The binder covers a sheet of strands and an adjoining loop on UPF0250 protein DZK25_07950, from Wenzhouxiangellaceae. This surface combines a hydrophobic patch of methionine, leucine and aromatic side chains with many lysines and arginines.

Target sequence: MAEEQHSPLEFPCRWPVKAMVTAGEDSLREVLGVIARHAELPEDRDVRIRPSRHGRYESITVVVEAQSRRHLEIIYTEMRALDVVKMTL

Starting design, a 90-residue minibinder: MSLIERMRRLLRKVRRKEGDGKENSLEIARLAKEHLRRRGGEESAEEREALFFLIDALAEEIDASYDDISEDQKRRVVENFEEIIEALEQ

The two are predicted to dock like this:
């Protein structure tokens, strides 16, 4: 079976960066801070927050304008370095 | 077959794009939660809650968006499950 993972992405493109974090206003601020260093801050409709069942954690989705695979790699690397971020998608 | 072995078999299918990636990924999450529940107090309550959060959050995002995410994000799903399975094995 041919592998599709070598198909090129077309850049620039809209990309939903997802982070699972400890719940709190500080977590959103830190995530958006990473985004702001590397891309234009999104409009409110491009940020979605979904709490976990018990409310201690949340999933944050930020749609960014990705310029290249390297651009995304830098964003994800800095995102994963945040103490509040437990996992990224 | 153990729960861990079943999870790894499903993960290989997801990695190879065999069968229904969304259904298989959600089944991995279900098995991971079942495994964590069966382990009981082998780790601290904080560690168990952190693992449960990661599994549950990943499953919720897959259920909501798997068909819409990019191939790179689907690869990241596989990587996230690999890390979760490794944590469950310790």
């Amino acid at each position: 079976m041919a592998e599709e993972q070598h198909s090129p992405l077309e850049f620039p493109c809209r990309w939903p960066v997802k982070a699972m974090v400890t719940a709190g206003e500080d977590s959103l601020r830190e995530v958006l801070g990473v985004i702001a260093r590397h891309a234009e801050l999104p409009e409110d409709r491009d940020v979605r927050i979904r709490p976990s069942r018990h409310g201690r954690y949340e999933s944050i989705t930020v749609v960014v304008e990705a310029q290249s695979r390297r651009h995304l790699e830098i964003i994800y690397t800095e995102m994963r370095a945040l103490d509040v971020v437990k996992m990224t998608l | 077959m153990s729960l861990i072995e079943r999870m790894r078999r499903l993960l290989r299918k997801v990695r190879r794009k065999e069968g229904d990636g969304k259904e298989n990924s959600l089944e991995i999450a279900r098995l991971a939660k079942e495994h964590l529940r069966r382990r009981g107090g082998e780790e601290s309550a904080e560690e168990r809650e952190a693992l449960f959060f990661l599994i549950d959050a990943l499953a919720e995002e897959i259920d909501a968006s798997y068909d819409d995410i990019s191939e790179d994000q689907k690869r990241r799903v596989v990587e996230n499950f690999e890390e979760i399975i490794e944590a469950l094995e310790q």

Initially, the binder's third helix lays Phe53, Leu54, Ala57 and Leu58 across a patch including target Met20, Tyr57 and Met87, while its Glu49 and Glu61 pair with target Arg56 and Lys18. The fourth helix rests against target Trp15 and Leu89.

All structures and outcomes here are computed: a prediction of the complex decides how each mutant fares, and nothing is measured. Every swap is in the binder and is made on the running best, which begins as the starting design.

## Mutant 1

With Asp56 to Phe, Glu61 to Lys, Asp72 to His and Gln73 to Met, predicted binding is reduced. No reliable placement emerges for the binder. Its Glu61 and Asp72 normally form salt bridges with target Lys18 and Arg69, so removing both acids is a plausible cause, though the four swaps cannot be separated.

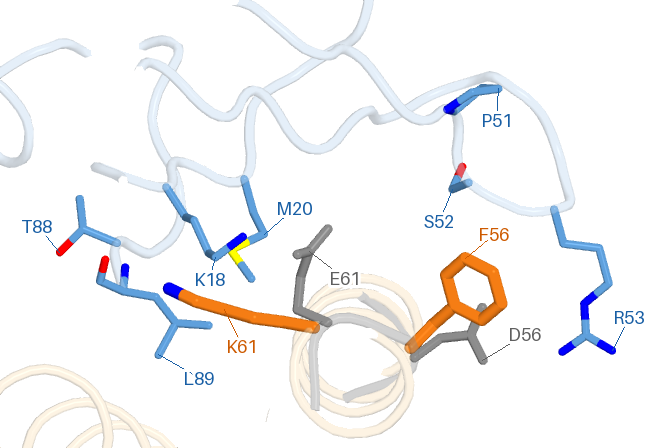
Glu61 to Lys and Asp56 to Phe on the earlier pose, with old side chains gray, new ones orange and target residues, including Lys18, Met20 and Arg53, blue. Here and below, any dashes link polar atoms that lie close in one sampled model; the text counts only contacts that most of the models share.

## Mutant 2

Arg16 to Thr, Leu58 to Val and Gln73 to Phe leave predicted binding essentially unchanged. The binder shifts, and Val58 and Phe73 both settle against target Leu89. Gln73's hydrogen bonds to the backbone of target Pro16 and Leu89 disappear, perhaps offset by new bonds to target Ser52 and Tyr57. The swaps are not kept.

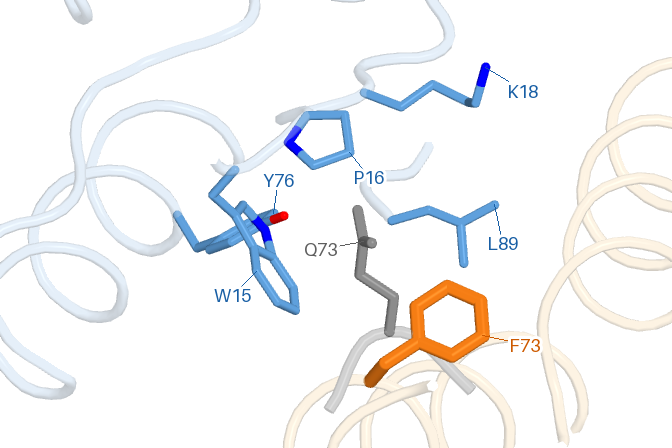
Gln73 to Phe, with target Trp15, Pro16 and Leu89.

## Mutant 3

After Glu49 to Tyr, Ala50 to Met, Gln73 to Ile and Asn80 to Tyr, the modelled interface deteriorates. The binder's position becomes uncertain. The swaps remove the acid paired with target Arg56 and two fourth-helix amides that bond to target backbone, which together may be too much polar anchoring to lose.

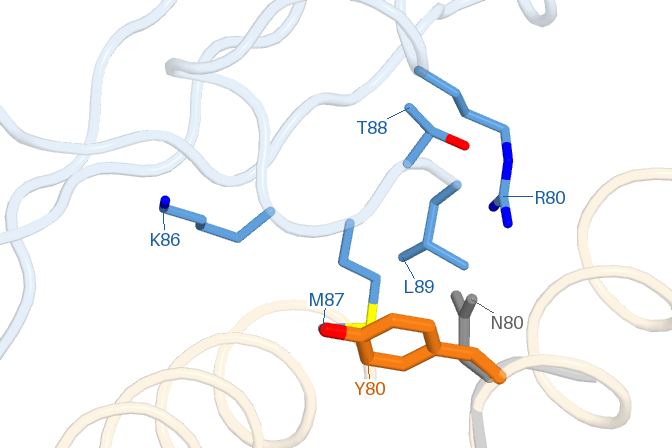
Asn80 to Tyr on the earlier pose, near target Met87 and Thr88.

## Mutant 4

Arg16 to Gln, Leu54 to Asp and Glu61 to Tyr give lower predicted affinity, with no dependable docking. Binder Leu54 ordinarily lies against target Lys86 and Met87. Aspartate probably suits that packing poorly, and tyrosine cannot replace Glu61's salt bridge to target Lys18.

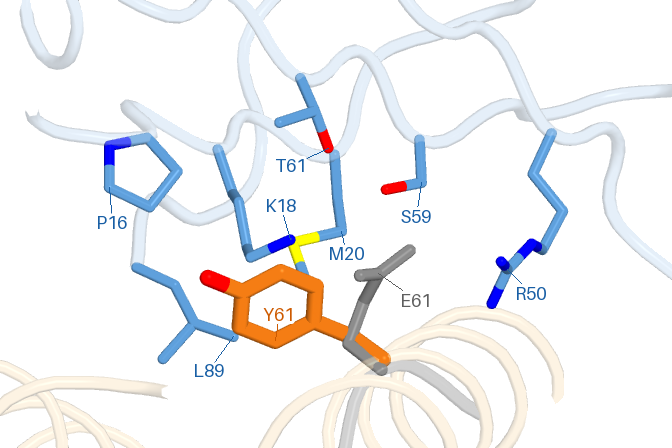
Glu61 to Tyr on the earlier pose, beside target Lys18, Met20 and Ser59.

## Mutant 5

Lys13 to Met makes no appreciable difference to the modelled interface. Neither side chain at this first-helix position holds a contact with the target. Packing along the third helix rearranges without net benefit, so lysine stays.

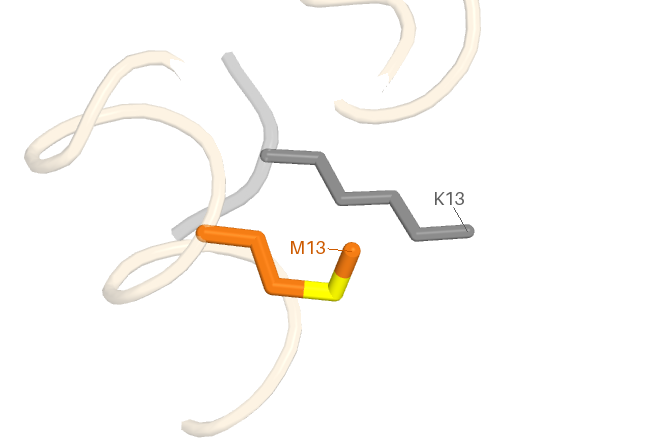
Lys13 to Met, with no target residue close enough to draw.

## Mutant 6

Together, Lys17 to Arg, Glu61 to Leu and Gln73 to Glu are predicted to destabilize the complex. No clear binding arrangement remains. Binder Lys17 only grazes target Gln5, so suspicion falls on the other swaps: leucine cannot make Glu61's polar bonds to target Lys18 and Ser59, and glutamate lacks glutamine's hydrogen-bond donor.

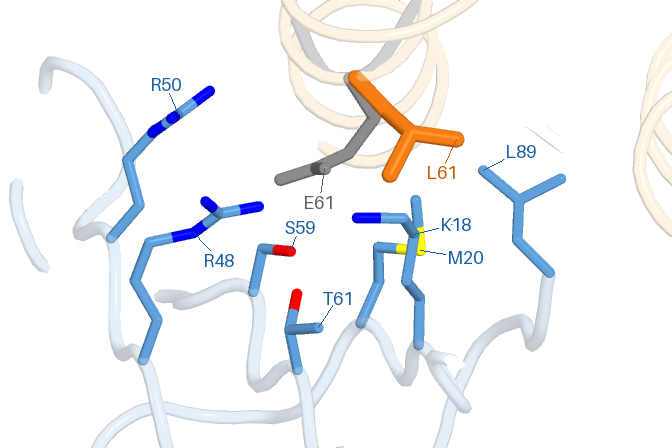
Glu61 to Leu on the earlier pose, among target Lys18, Arg50 and Ser59.

## Mutant 7

With Arg16 to Glu, predicted affinity holds about level. This first-helix position has no lasting target contact with either charge, which probably explains the indifference. The swap is not carried forward.

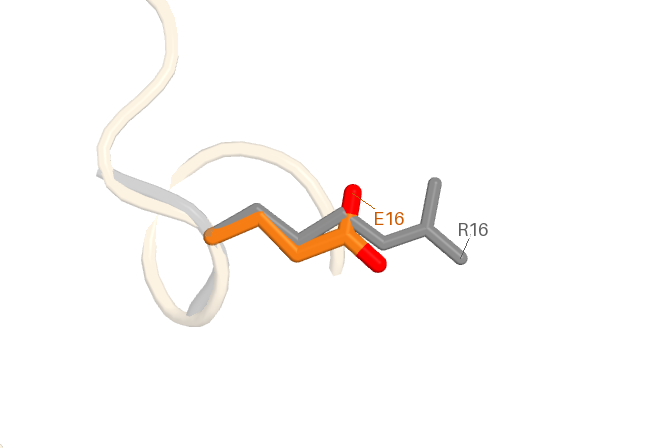
Arg16 to Glu, with the old binder laid onto the new pose and no target residue in range.

## Mutant 8

Asp56 to Met, Glu60 to Ala, Glu71 to Tyr and Gln73 to Leu make the modelled interaction weaker. The binder cannot be placed with confidence. Any relief of repulsion between its Glu71 and target Glu4 seems outweighed, perhaps by losing Gln73's hydrogen bonds or by stripping acids from a binder that faces a basic surface.

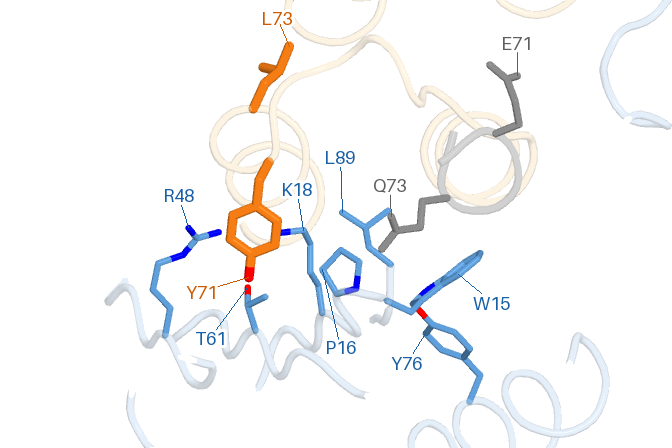
Glu71 to Tyr and Gln73 to Leu on the earlier pose, with target Trp15, Pro16 and Leu89.

## Mutant 9

For Asp56 to Glu, predicted binding is about the same. The longer acid finds no stable partner, just like the shorter one. The pose shifts and some contacts drop out, including binder Gln73's bond to target Pro16, at no evident cost. Asp56 stays.

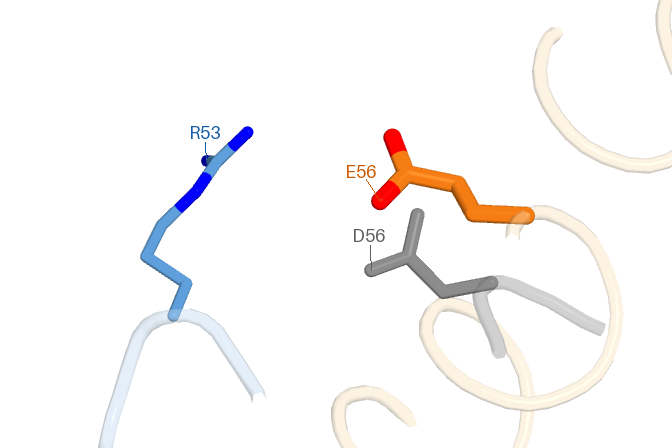
Asp56 to Glu, near target Arg53.

## Mutant 10

Phe53 to Trp, Asp56 to Tyr and Gln73 to Trp reduce predicted binding and leave the docking unresolved. Binder Phe53 sits among target Met20, Ser52, Tyr57 and Lys86, and Gln73 lies against target Trp15. Tryptophan may be too bulky for either site, but no swap is isolated.

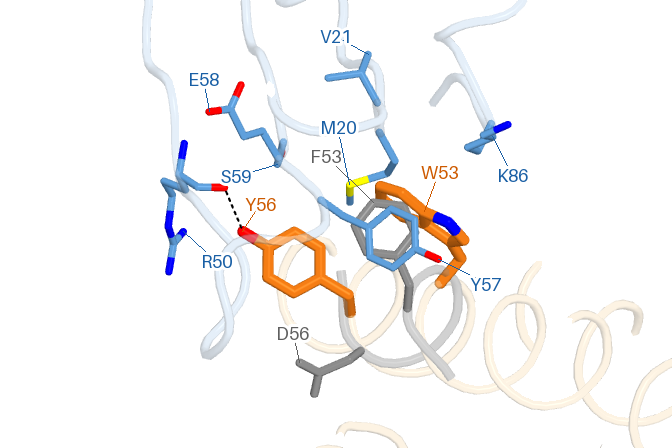
Phe53 to Trp and Asp56 to Tyr, with target Met20, Arg50 and Tyr57.

## Mutant 11

Phe52 to Tyr, Phe53 to Ile, Arg75 to Thr and Asn80 to Met leave the modelled interaction about as strong as before. In a shifted pose, Ile53 meets target His54, Arg56 and Tyr57. Met80 touches target Met87 and Leu89 but lacks Asn80's bond to the backbone of target Thr88. Binder positions 52 and 75 remain unengaged. Gains and losses may cancel, and the starting design remains the running best.

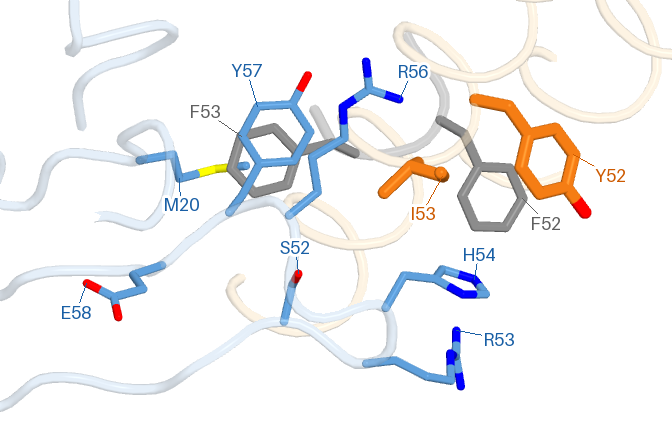
Phe53 to Ile and Phe52 to Tyr, with target His54, Arg56 and Tyr57.

## Mutant 12

With Phe53 to Val alone, the modelled interface improves greatly, and this mutant becomes the running best. Valine gives up the ring's contacts with target Met20, Ser52 and Lys86, keeps Tyr57, and meets His54 and Arg56 in the target loop. Binder Leu54 now reaches target Tyr57, and binder Asp56 gains a salt bridge to target Arg53 and a hydrogen bond to His54.

A smaller side chain apparently lets the third helix engage the loop. Isoleucine touches the same residues in mutant 11 without a gain, possibly because of its extra bulk or the accompanying swaps.

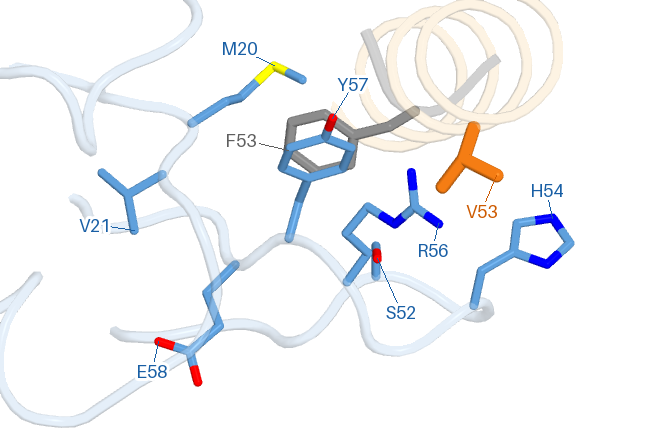
Phe53 to Val, among target Met20, His54, Arg56 and Tyr57.

## Mutant 13

Glu60 to Arg sharply lowers predicted affinity. In the running best, Glu60 forms salt bridges with target Arg50 and Arg53 and bonds to the latter's backbone. Arginine instead puts positive charge beside target Arg50, and the binder adopts a different pose, probably because attraction has become repulsion.

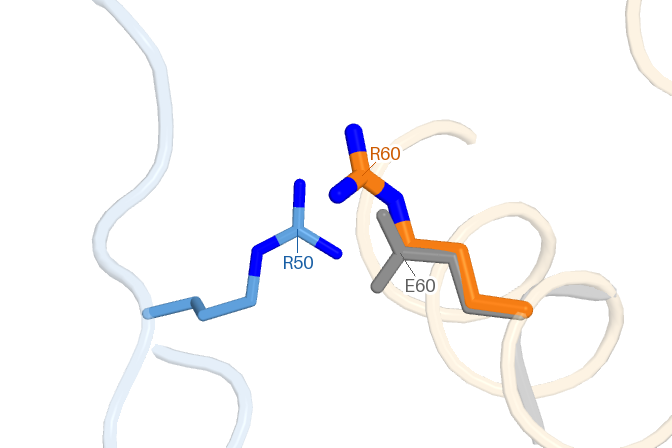
Glu60 to Arg beside target Arg50, with the old binder laid onto the new pose.

## Mutant 14

Val53 to Glu, Ser65 to Asp and Glu79 to Arg are predicted to stabilize the complex substantially, and all three are carried forward. Glu53 retains valine's packing partners and adds a salt bridge to target Arg56, which binder Glu46 also pairs with. Where Ser65 only brushes target Lys18, Asp65 forms salt bridges with target Lys18, Arg48 and Arg50. Arg79 finds no regular partner. Both new acids complement basic patches, although their shares of the gain are unknown.

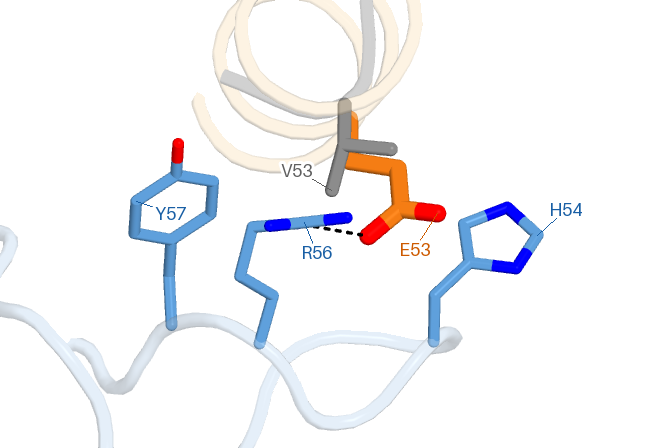
Val53 to Glu, with target His54, Arg56 and Tyr57.

## Mutant 15

After Leu54 to Arg, Leu58 to Val, Glu60 to Gly and Asp72 to Val, the modelled interaction gets much weaker, and no trustworthy pose emerges. The two leucines normally cover target Met20, Tyr57, Lys86, Met87 and Leu89. Arginine brings positive charge to this largely hydrophobic patch, and glycine removes the salt bridge to target Arg53. Either could contribute.

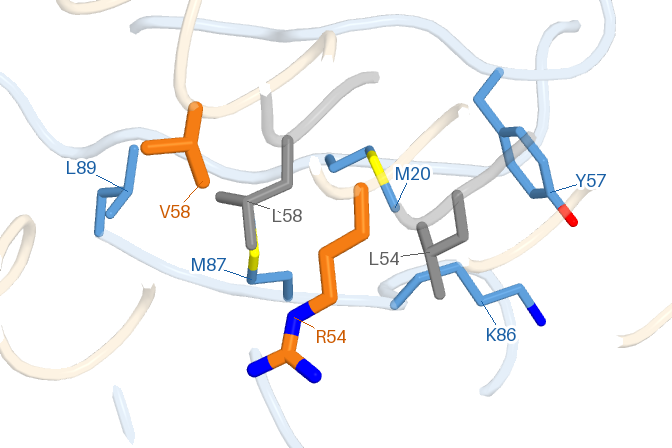
Leu54 to Arg and Leu58 to Val, with target Met20, Lys86, Met87 and Leu89.

## Mutant 16

With Arg6 to Glu, Leu58 to Phe, Glu60 to Arg and Asp63 to Glu, predicted binding is improved, and all four enter the running best. Phe58 keeps contact with target Met87 and Leu89 but not Met20. Arg60 lies against target Arg53 and bonds to the backbone of target Pro51, while Glu6 and Glu63 hold no contacts. Binder Glu53 gains a hydrogen bond to target Ser52, although it and binder Asp56 lose their salt bridges.

The same Glu60 swap is costly in mutant 13. The acids added since may make arginine easier to accommodate, but the contacts do not reveal which swap brings the gain.

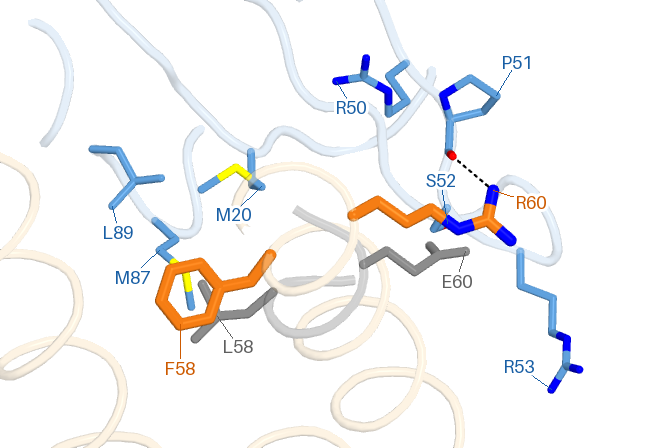
Glu60 to Arg and Leu58 to Phe, with target Pro51, Arg53, Met87 and Leu89.

## Mutant 17

Glu53 to Lys makes the modelled interface deteriorate severely. Glu53 hydrogen-bonds to target Ser52 and His54 and to the loop backbone from His54 through Arg56. Lysine cannot accept those bonds and is probably repelled by the loop's arginines. The binder docks differently, with Lys53 just skimming target Pro51.

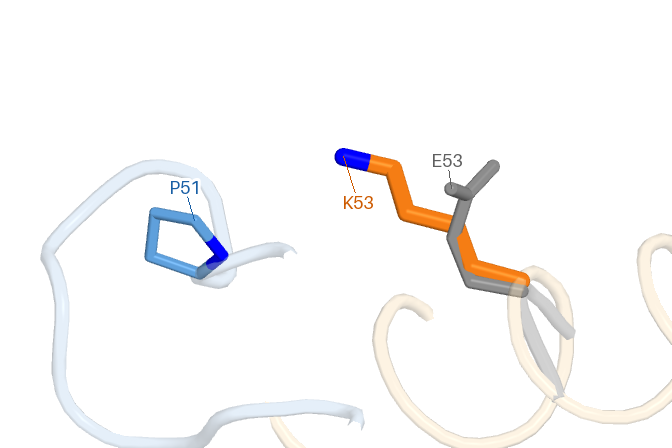
Glu53 to Lys near target Pro51, with the old binder laid onto the new pose.

## Mutant 18

For Glu53 to Thr, predicted affinity is lower. The pose changes again, and Thr53 keeps no contact with the target. Since a neutral replacement also loses ground, glutamate's reach and negative charge both appear useful here.

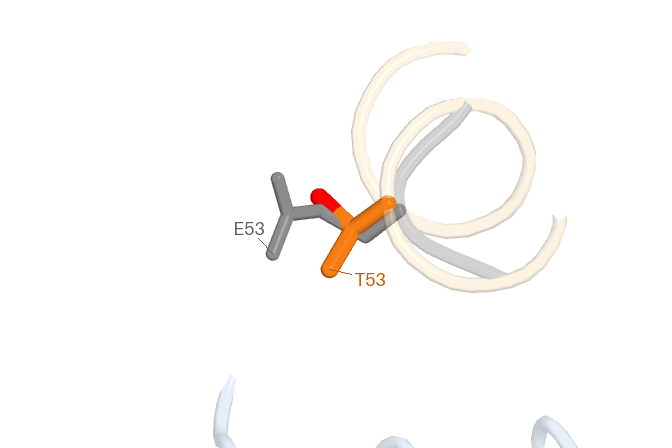
Glu53 to Thr, with the old binder laid onto the new pose and no target residue near enough to show.

## Mutant 19

Phe58 to Leu leaves predicted binding practically unchanged, and Phe58 is retained. Both side chains rest on target Met87 and Leu89. This reversal suggests that the aromatic ring is not the main source of the gain in mutant 16.

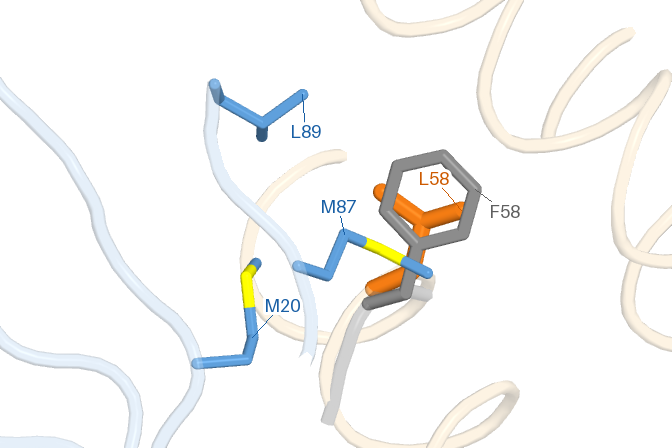
Phe58 to Leu, with target Met20, Met87 and Leu89.

## The resulting design

The overall best is mutant 16, with far higher predicted affinity than the starting design. It carries Arg6 to Glu, Phe53 to Glu, Leu58 to Phe, Glu60 to Arg, Asp63 to Glu, Ser65 to Asp and Glu79 to Arg.

Final sequence: MSLIEEMRRLLRKVRRKEGDGKENSLEIARLAKEHLRRRGGEESAEEREALFELIDAFAREIEADYDDISEDQKRRVVRNFEEIIEALEQ

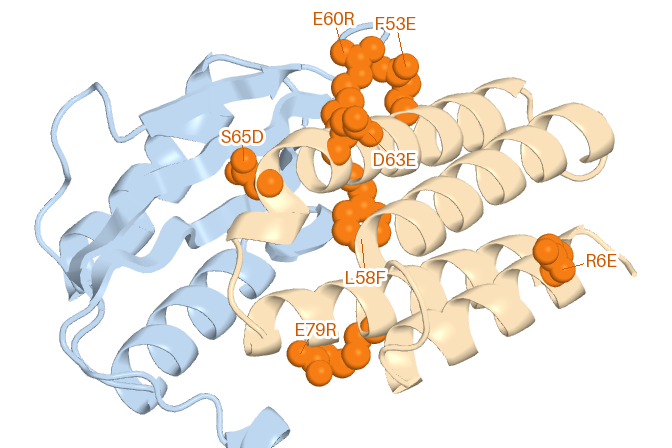
The whole final complex, with the target pale blue, the binder pale orange and side chains that differ from the start as orange spheres.

The predictions favor a third helix with acids on either side of a hydrophobic center. The clearest preference is at binder position 53, where valine outperforms phenylalanine and, in the later design, glutamate bonds to the target loop and outperforms threonine and lysine. Further along, binder Glu61 and Asp65 meet the basic cluster of target Lys18, Arg48 and Arg50. Between these sites, binder Leu54 and either leucine or phenylalanine at 58 cover target Tyr57, Met87 and Leu89.

On the binder's fourth helix, Asp72 pairs with target Arg69, and the amides of Gln73 and Asn80 bond to target backbone. Each amide is replaced in one mutant without a net predicted loss, so neither looks indispensable. Evidence for these positions, as for 54, 61 and 65, comes only from combined swaps.

The predictions disfavor lysine or a large aromatic at binder position 53, and combinations that put charge at 54 or remove the acid at 61. Arginine at 60 depends on its surroundings, and single swaps at 13 and 16, away from the interface, bring no predicted gain.